# Side-chain swaps in an antibody Fv against a Mahella protein

The target is the putative Se/S carrier protein-like domain-containing protein from Mahella.

Target sequence: MMDRVVVVRSRQQAFALENYLFSRGIKAAIASTPVGLGKGCSLSLWFYAKDTSLVASAIKALGIEIIGIYQKDNLNRWFKVSY

Starting Fv, numbered sequentially along each chain: VH: EVKLEESGGGLVQPGGSMKLSCAASGFEFEDNWFDWVRQSPEKGLEWVAEIGEGGSDSAIHYAESVKGRFTVSRDDSKSSVYLQMNSLRAEDTGIYYCSGHESEYWGQGTLVTVSA VL: QVVLTQSPGIMSASPGEKVTITCSASSSIVVVYWFQQKPGTSPKLWIYSTRNLASGVPARFRGSGSGTSYSLTISRMEAEDAATYYCQQMYKLPVTFGGGTKLEIK

Predicted starting complex, target first:
Amino acid sequence: MMDRVVVVRSRQQAFALENYLFSRGIKAAIASTPVGLGKGCSLSLWFYAKDTSLVASAIKALGIEIIGIYQKDNLNRWFKVSY
Amino acid sequence: EVKLEESGGGLVQPGGSMKLSCAASGFEFEDNWFDWVRQSPEKGLEWVAEIGEGGSDSAIHYAESVKGRFTVSRDDSKSSVYLQMNSLRAEDTGIYYCSGHESEYWGQGTLVTVSA
Amino acid sequence: QVVLTQSPGIMSASPGEKVTITCSASSSIVVVYWFQQKPGTSPKLWIYSTRNLASGVPARFRGSGSGTSYSLTISRMEAEDAATYYCQQMYKLPVTFGGGTKLEIK
Repeated sequence: MMDRVVVVRSRQQAFALENYLFSRGIKAAIASTPVGLGKGCSLSLWFYAKDTSLVASAIKALGIEIIGIYQKDNLNRWFKVSY
Repeated sequence: EVKLEESGGGLVQPGGSMKLSCAASGFEFEDNWFDWVRQSPEKGLEWVAEIGEGGSDSAIHYAESVKGRFTVSRDDSKSSVYLQMNSLRAEDTGIYYCSGHESEYWGQGTLVTVSA
Repeated sequence: QVVLTQSPGIMSASPGEKVTITCSASSSIVVVYWFQQKPGTSPKLWIYSTRNLASGVPARFRGSGSGTSYSLTISRMEAEDAATYYCQQMYKLPVTFGGGTKLEIK
């Protein structure tokens, strides 16, 4: 299941990340930002934790300043992860 | 400080095989993506392959012109990236560069000549 | 594939002249990278993410653009700026480079 989310500053950032990842065959989805993360754009990029290195590389390559990458714990709480 | 060094180039006949190596030092190898890029007078700079952290299949991509013939790999314990080249053709002739850290670091290149 | 077309292919400039090199993409992209290459050396990252100067690049260089139109500008040409400049995109695979612009000093 997709258990990590990139909280972006704009819809354009989310689409740019999705397209970069899609070109590389990496599954990601644009969906609503989790309610508990009430900052940034209302849309976020959801992805699998195993792909975090590629997502971090995409953020750097595209020169995007994001809010953060977050992961859901077993108690449905979101916490910021390093990337 | 930071160094990328390619090796393994040389003269090879069409249909032959060759393996290039790229040794890296002076930065966190395991956290980096690497590319192979070649250069020739006829085609200029041409991207060949990329390989990401861990070297999983989802982090490896090839230019269409080399797909099925070339294999990129990495060995984190040796801080090295490799390019196995099979079924070589004249159009594969060029200087092969290894680059990393979002193209910030480049090696000096290794010449590959494919000629009868 | 995204084709990057650089213009001009070759140009000359006198010391102190303003130089502009363009990179046009066949479809919209997000960023370009610029590389400088001198004969007998490997390419050097010059400008990353469209407008950021790489380490050691003189402040007379500037990058700009968006969508399908990008440029590298030198406010005042210096003899040491004579080189071939390449643009690159990695937004969509395959990664592609422009054909290069050879910049010569008059």

All structures, and all judgments of whether a swap strengthens, weakens or preserves binding, are computed rather than measured.

## Trial 1: light-chain S49T + V95I

For the light-chain S49T + V95I variant, predicted affinity improves over the starting design. In CDR-L2, serine only grazes target K60 through G63, whereas threonine, with its extra methyl group, rests against G63. In CDR-L3, I95 stays as marginal to target R24 as valine was. Elsewhere, heavy-chain E102 gains a salt bridge to target K60, and light-chain Y91 gains contact with target Y20. Neither swap can be credited alone, and both enter the baseline, the best design so far.

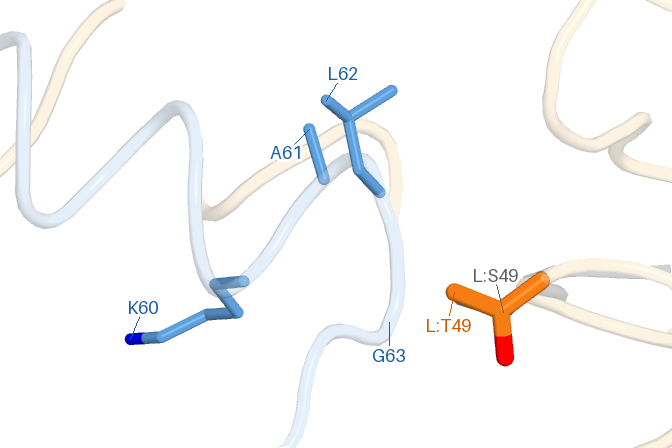
Light-chain S49T beside target K60, A61, L62 and G63, with the old side chain gray, the new one orange and target residues blue. The close-ups each come from a single predicted structure, whose polar contacts are dashed; the discussion ignores those that don't recur across predictions.

## Trial 2: light-chain T49D + Y91N

With light-chain T49D + Y91N in place, the target is predicted to be engaged far less well than by the baseline, and no reliable binding pose emerges. In the baseline, Y91 of CDR-L3 lies across the target helix at A16, N19 and Y20 and hydrogen-bonds to N19. Asparagine probably cannot cover that surface, while D49 would put a charge against target G63. Neither swap is kept.

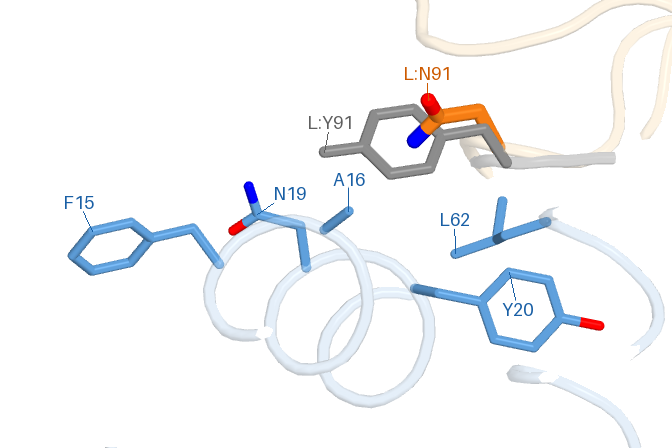
Light-chain Y91N, overlaid on the baseline pose, with target F15, A16, N19, Y20 and L62.

## Trial 3: heavy-chain S58V + light-chain Y33F + L93P

The heavy-chain S58V + light-chain Y33F + L93P variant is expected to bind far less strongly, and its placement is uncertain. Phenylalanine lacks the hydroxyl that Y33, in CDR-L1, offers to the backbone of target A61. Proline has no amide hydrogen and may disrupt the backbone hydrogen bond between L93, in CDR-L3, and target S23. S58, in CDR-H2, has little contact to lose. The baseline stands.

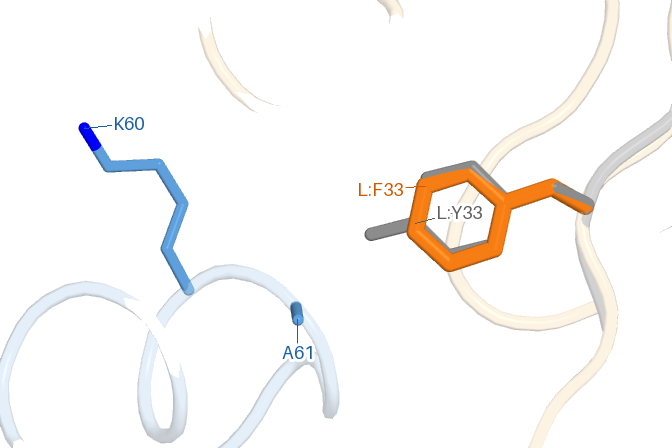
Light-chain Y33F, overlaid on the baseline pose, with target K60 and A61.

## Trial 4: heavy-chain H101E + light-chain Y91I

When heavy-chain H101E + light-chain Y91I is tried, modelled binding drops sharply. In CDR-H3, E101 replaces histidine's hydrogen bond and packing at target K60 with a salt bridge, and heavy-chain E104 also pairs with K60. I91 contacts target L62 and makes a backbone hydrogen bond to R24, but gives up the tyrosine's hold on A16, N19 and Y20. The new charge pairing apparently cannot make up for that loss, and the variant is dropped.

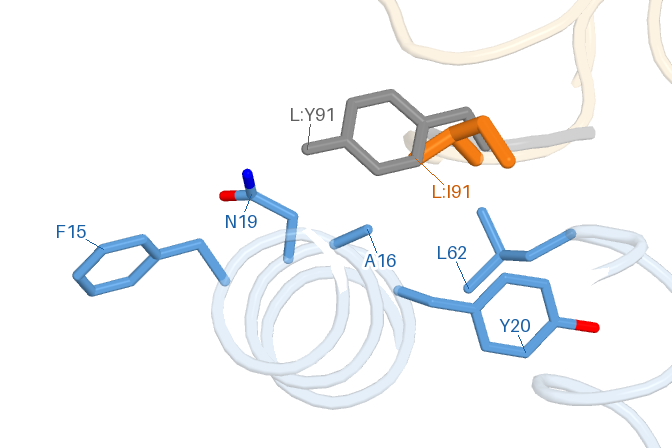
Light-chain Y91I with target F15, A16, N19, Y20 and L62.

## Trial 5: light-chain Y33S + L93F + I95L

By prediction, light-chain Y33S + L93F + I95L may well bind far less tightly than the baseline, which is retained. Without a dependable pose, the causes can only be inferred. Serine is probably too short to reach the backbone of target A61, and phenylalanine may fit poorly where L93 lies against target R24. Position 95 makes only glancing contact in the baseline.

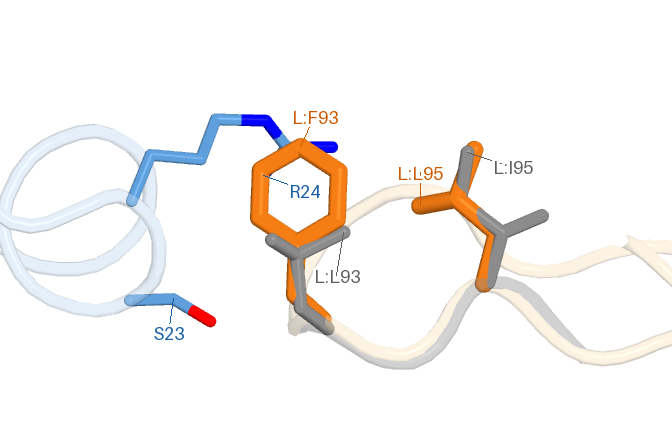
Light-chain L93F + I95L, overlaid on the baseline pose, with target S23 and R24.

## Trial 6: heavy-chain E53Q + light-chain T49Y

The heavy-chain E53Q + light-chain T49Y change hurts predicted binding. In CDR-H2, Q53 preserves glutamate's hydrogen bond and packing with target S53. Y49 extends beyond target G63 to K60 and L62 and hydrogen-bonds to the K60 backbone, but heavy-chain E102 loses its salt bridge to that lysine. The bulky ring may disturb its surroundings more than its added contact repays. Both swaps are discarded.

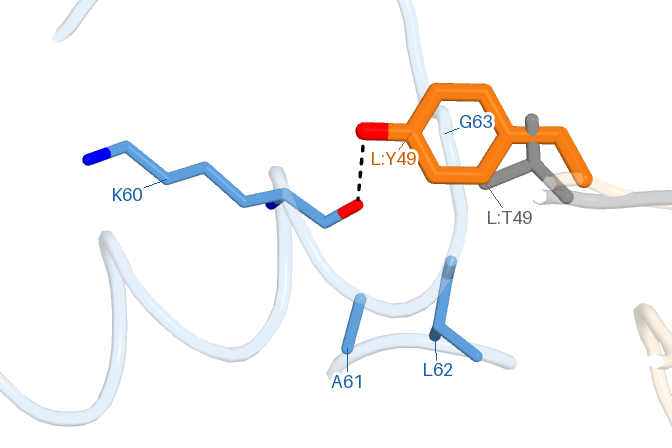
Light-chain T49Y with target K60, A61, L62 and G63.

## Trial 7: heavy-chain H101F + light-chain Y33W

For the heavy-chain H101F + light-chain Y33W variant, computed affinity declines steeply, with no well-defined complex. Phenylalanine cannot reproduce histidine's hydrogen bond to target K60. Tryptophan is larger than tyrosine and carries its donor in a different place, so the bond to the target A61 backbone is also at risk. The baseline is unchanged.

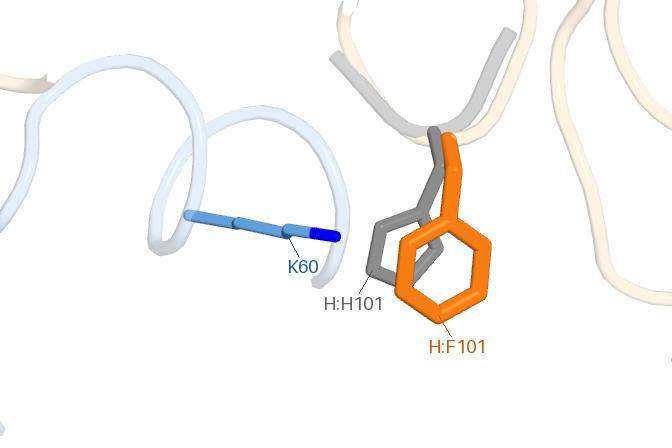
Heavy-chain H101F with target K60.

## Trial 8: heavy-chain E53P + light-chain V30A + M90D

With heavy-chain E53P + light-chain V30A + M90D in place, modelled engagement is far poorer than the baseline's, and the pose is unresolved. Proline removes the side chain that hydrogen-bonds to target S53, and alanine shortens a CDR-L1 residue touching target A16 and L62. In CDR-L3, aspartate would bring a charge to the nonpolar contact between M90 and target A61. Any of these could contribute, and none is kept.

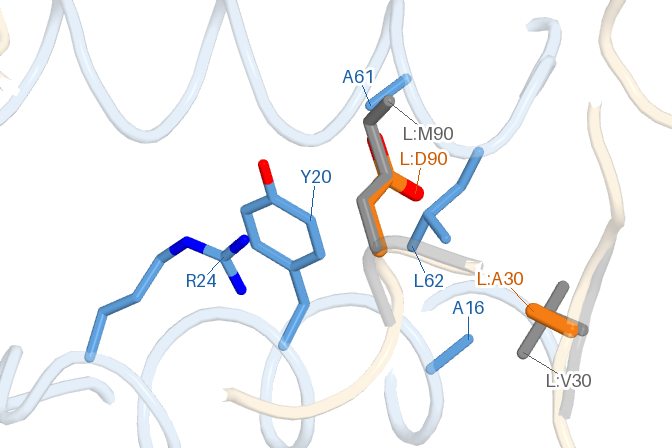
Light-chain M90D + V30A, overlaid on the baseline pose, with target A16, Y20, R24, A61 and L62.

## Trial 9: heavy-chain E50D + light-chain L93Q

The heavy-chain E50D + light-chain L93Q variant is predicted to bind much less strongly and cannot be placed reliably. Both original residues meet target R24, E50 of CDR-H2 through a salt bridge and L93 through packing. Aspartate keeps the charge but may fall short of the arginine, while glutamine offers it a more polar surface. The baseline stays.

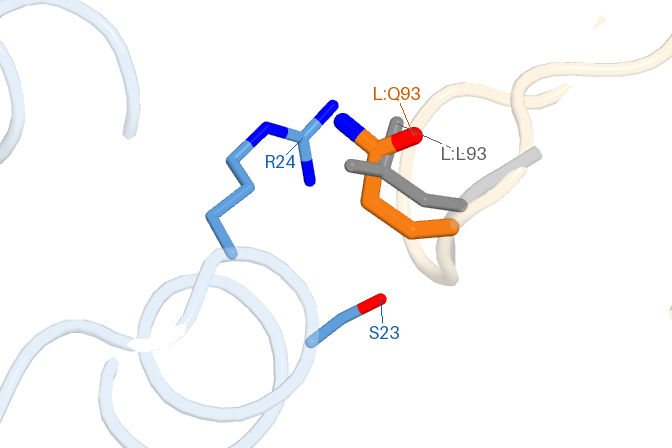
Light-chain L93Q, overlaid on the baseline pose, with target S23 and R24.

## Trial 10: heavy-chain H101K + light-chain L93D

When heavy-chain H101K + light-chain L93D is tried, computed binding falls far below the baseline, leaving no trustworthy pose. K101 may repel target K60, which histidine hydrogen-bonds to. D93 could in principle pair with target R24, but it sacrifices the leucine surface that lies against that residue. The pair is not carried forward.

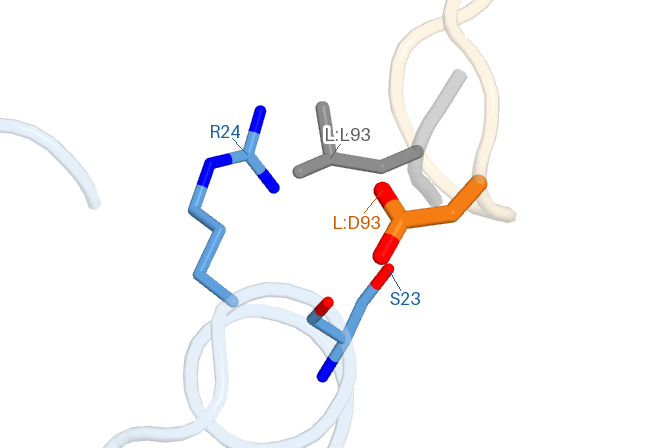
Light-chain L93D, overlaid on the baseline pose, with target S23 and R24.

## Trial 11: light-chain Y91G + K92N

As modelled, light-chain Y91G + K92N may well bind far less tightly than the baseline, in no clear orientation. Glycine removes the whole side chain that covers target A16, N19 and Y20, and may loosen CDR-L3. K92 only brushes target S23, so the missing ring is the likelier cause, though it is not tested alone. Neither swap is retained.

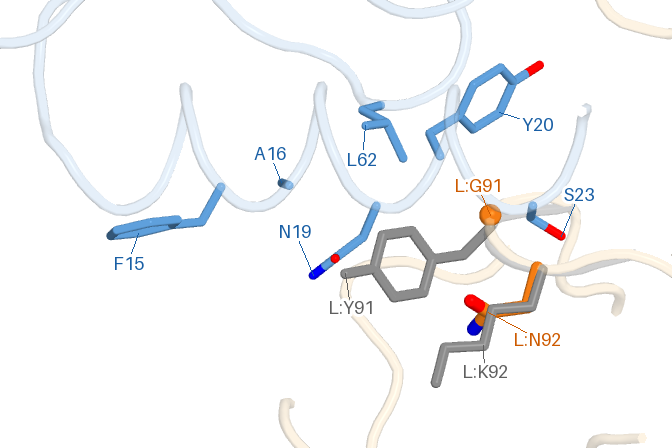
Light-chain Y91G + K92N, overlaid on the baseline pose, with target F15, A16, N19, Y20, S23 and L62.

## Trial 12: heavy-chain E102A + light-chain V31G

The heavy-chain E102A + light-chain V31G change severely hurts predicted binding and yields no convincing complex. In the baseline, E102 of CDR-H3 hydrogen-bonds to target S57, pairs with K60 and lies against K60 and A61, while V31 of CDR-L1 touches target L62. Trimming both side chains probably leaves this target helix poorly covered. The baseline remains.

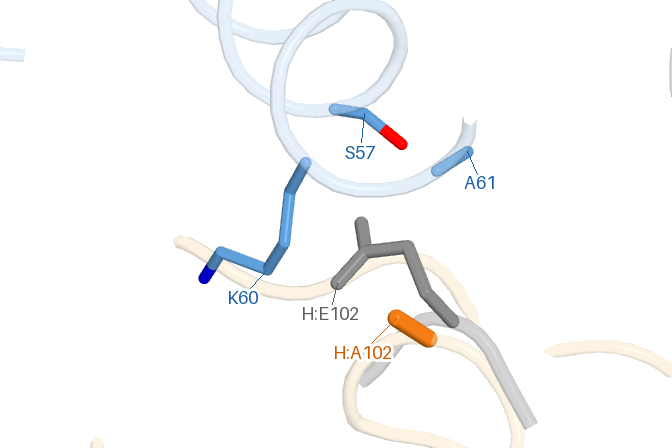
Heavy-chain E102A, overlaid on the baseline pose, with target S57, K60 and A61.

## Trial 13: heavy-chain E53M + H101F + light-chain V31I

For the heavy-chain E53M + H101F + light-chain V31I variant, expected affinity declines greatly, and the binding geometry is uncertain. Methionine and phenylalanine replace the hydrogen-bonding partners of target S53 and K60 with nonpolar groups, and isoleucine may crowd target L62 where valine fits. These effects cannot be separated, and the variant is set aside.

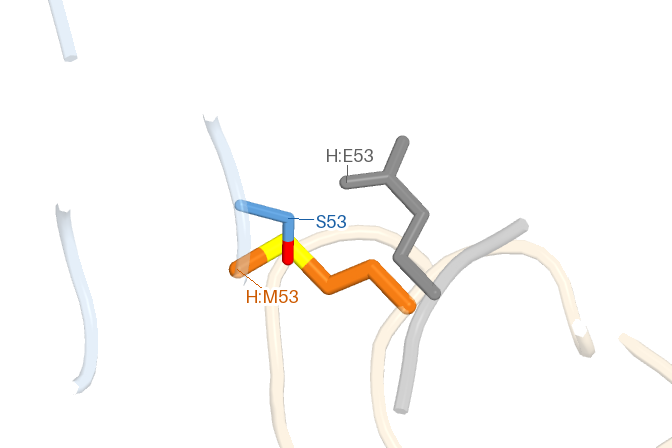
Heavy-chain E53M, overlaid on the baseline pose, with target S53.

## Trial 14: heavy-chain E102V + light-chain M90L

With heavy-chain E102V + light-chain M90L in place, the target is predicted to be engaged better than by the baseline. V102 still lies against target K60 and A61 but forfeits the K60 salt bridge and the S57 hydrogen bond. L90 keeps methionine's backbone hydrogen bond to target R24 and its contact with A61. Heavy-chain E53 loses its hydrogen bond to target S53.

The contacts do not explain the gain, although branched nonpolar side chains may fit better around target A61 and cost less to bury. Both swaps join the baseline.

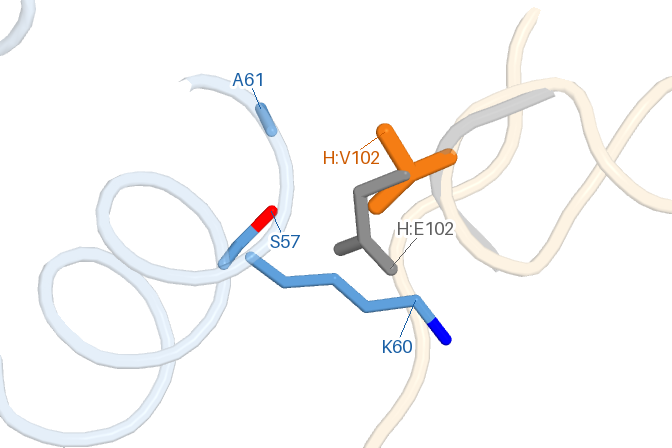
Heavy-chain E102V with target S57, K60 and A61.

## Trial 15: heavy-chain D31T + S58E

The heavy-chain D31T + S58E variant is expected to bind about as strongly as the baseline. Position 31, in CDR-H1, makes no lasting target contact with either side chain, and E58 only skims target R24 and I26, as serine does. The hydrogen bond from heavy-chain E53 to target S53 returns without evident benefit. The pair is not adopted.

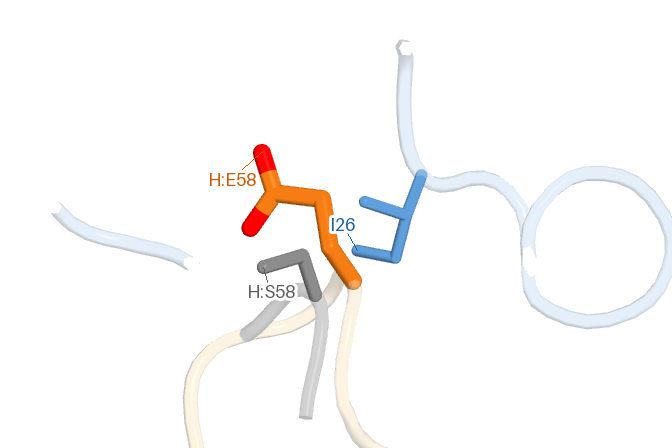
Heavy-chain S58E with target I26.

## Trial 16: heavy-chain W33L + G55S + S58E

When heavy-chain W33L + G55S + S58E is tried, modelled binding rises. In CDR-H1, leucine gives up tryptophan's packing against target L54 and S57 and scarcely reaches S57. Position 55, in CDR-H2, has no persistent target contact before or after. E58 now forms a salt bridge with target K50, despite the like charge of target D51 nearby, and heavy-chain E53 regains its hydrogen bond to target S53.

Because S58E makes no such bridge in trial 15, the accompanying swaps may help position the loop. All three enter the baseline.

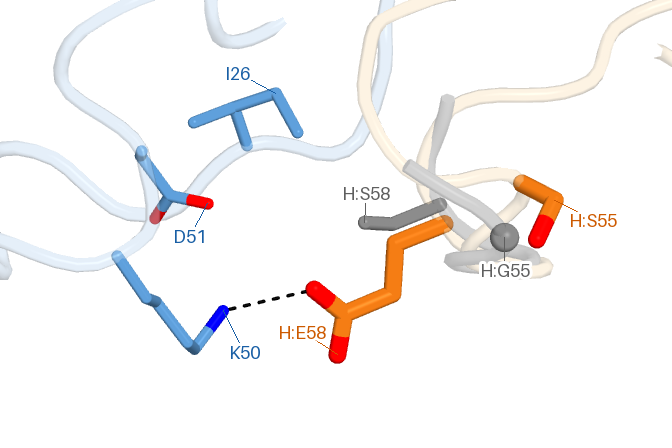
Heavy-chain S58E + G55S with target I26, K50 and D51.

## Trial 17: heavy-chain H101D + light-chain T49S

By computation, heavy-chain H101D + light-chain T49S may well bind far less tightly than the baseline, and it has no settled pose. Aspartate complements the charge of target K60 but lacks the histidine ring that rests against it. Returning to serine at position 49 probably weakens the contact with target G63. Neither swap is kept.

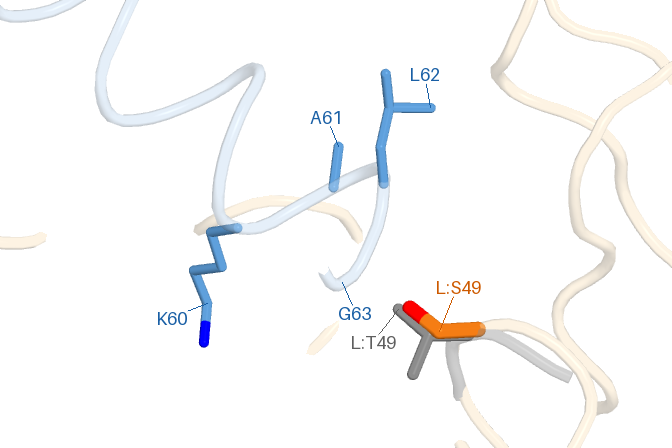
Light-chain T49S, overlaid on the baseline pose, with target K60, A61, L62 and G63.

## Heavy-chain W33L + G55S + S58E + E102V + light-chain S49T + M90L + V95I

The best design overall combines the swaps of trials 1, 14 and 16. It is predicted to bind far better than the starting Fv, with a confidently modelled interface.

Final Fv: VH: EVKLEESGGGLVQPGGSMKLSCAASGFEFEDNLFDWVRQSPEKGLEWVAEIGEGSSDEAIHYAESVKGRFTVSRDDSKSSVYLQMNSLRAEDTGIYYCSGHVSEYWGQGTLVTVSA VL: QVVLTQSPGIMSASPGEKVTITCSASSSIVVVYWFQQKPGTSPKLWIYTTRNLASGVPARFRGSGSGTSYSLTISRMEAEDAATYYCQQLYKLPITFGGGTKLEIK

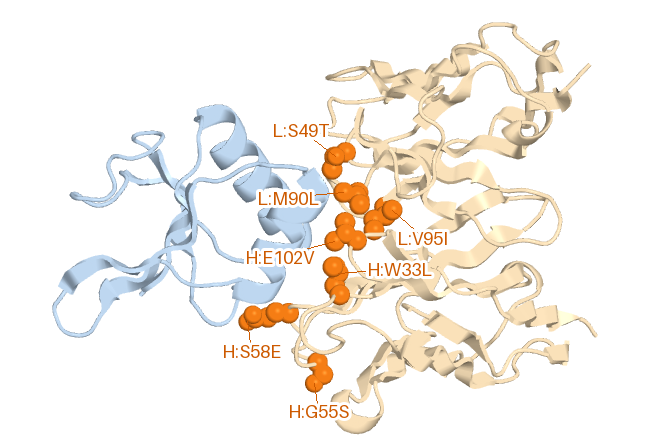
The final complex, with the target pale blue, the binder pale orange and side chains that differ from the start as orange spheres.

## What the predictions favor

Around target R24, the predictions favor a long acidic side chain at heavy-chain E50, supported by packing from heavy-chain framework residue H61 and light-chain L93. The CDR-L3 backbone adds hydrogen bonds to target S23 and R24. Tyrosine is favored at light-chain 91, where it covers target A16, N19 and Y20, and at light-chain 33, where it reaches the target A61 backbone.

Along target K60 through G63, the preference is for uncharged side chains of moderate size: light-chain V30, V31, T49 and L90, and heavy-chain V102. Heavy-chain H101 lies against target K60 while heavy-chain E104 supplies the opposite charge. In CDR-H2, E53 hydrogen-bonds to target S53, and E58 pairs with target K50 when heavy-chain L33 and S55 accompany it.

The predictions disfavor every tested variant that replaces light-chain Y33, Y91 or L93, or heavy-chain H101, even those that put an acid beside a basic target residue. They also disfavor variants that shorten heavy-chain E50, trim the CDR-L1 valines, or add charge or a large ring at light-chain 49. Because every trial combines swaps, these preferences are inferences, but together they favor preserving close packing and existing anchors over adding charge or bulk in their place.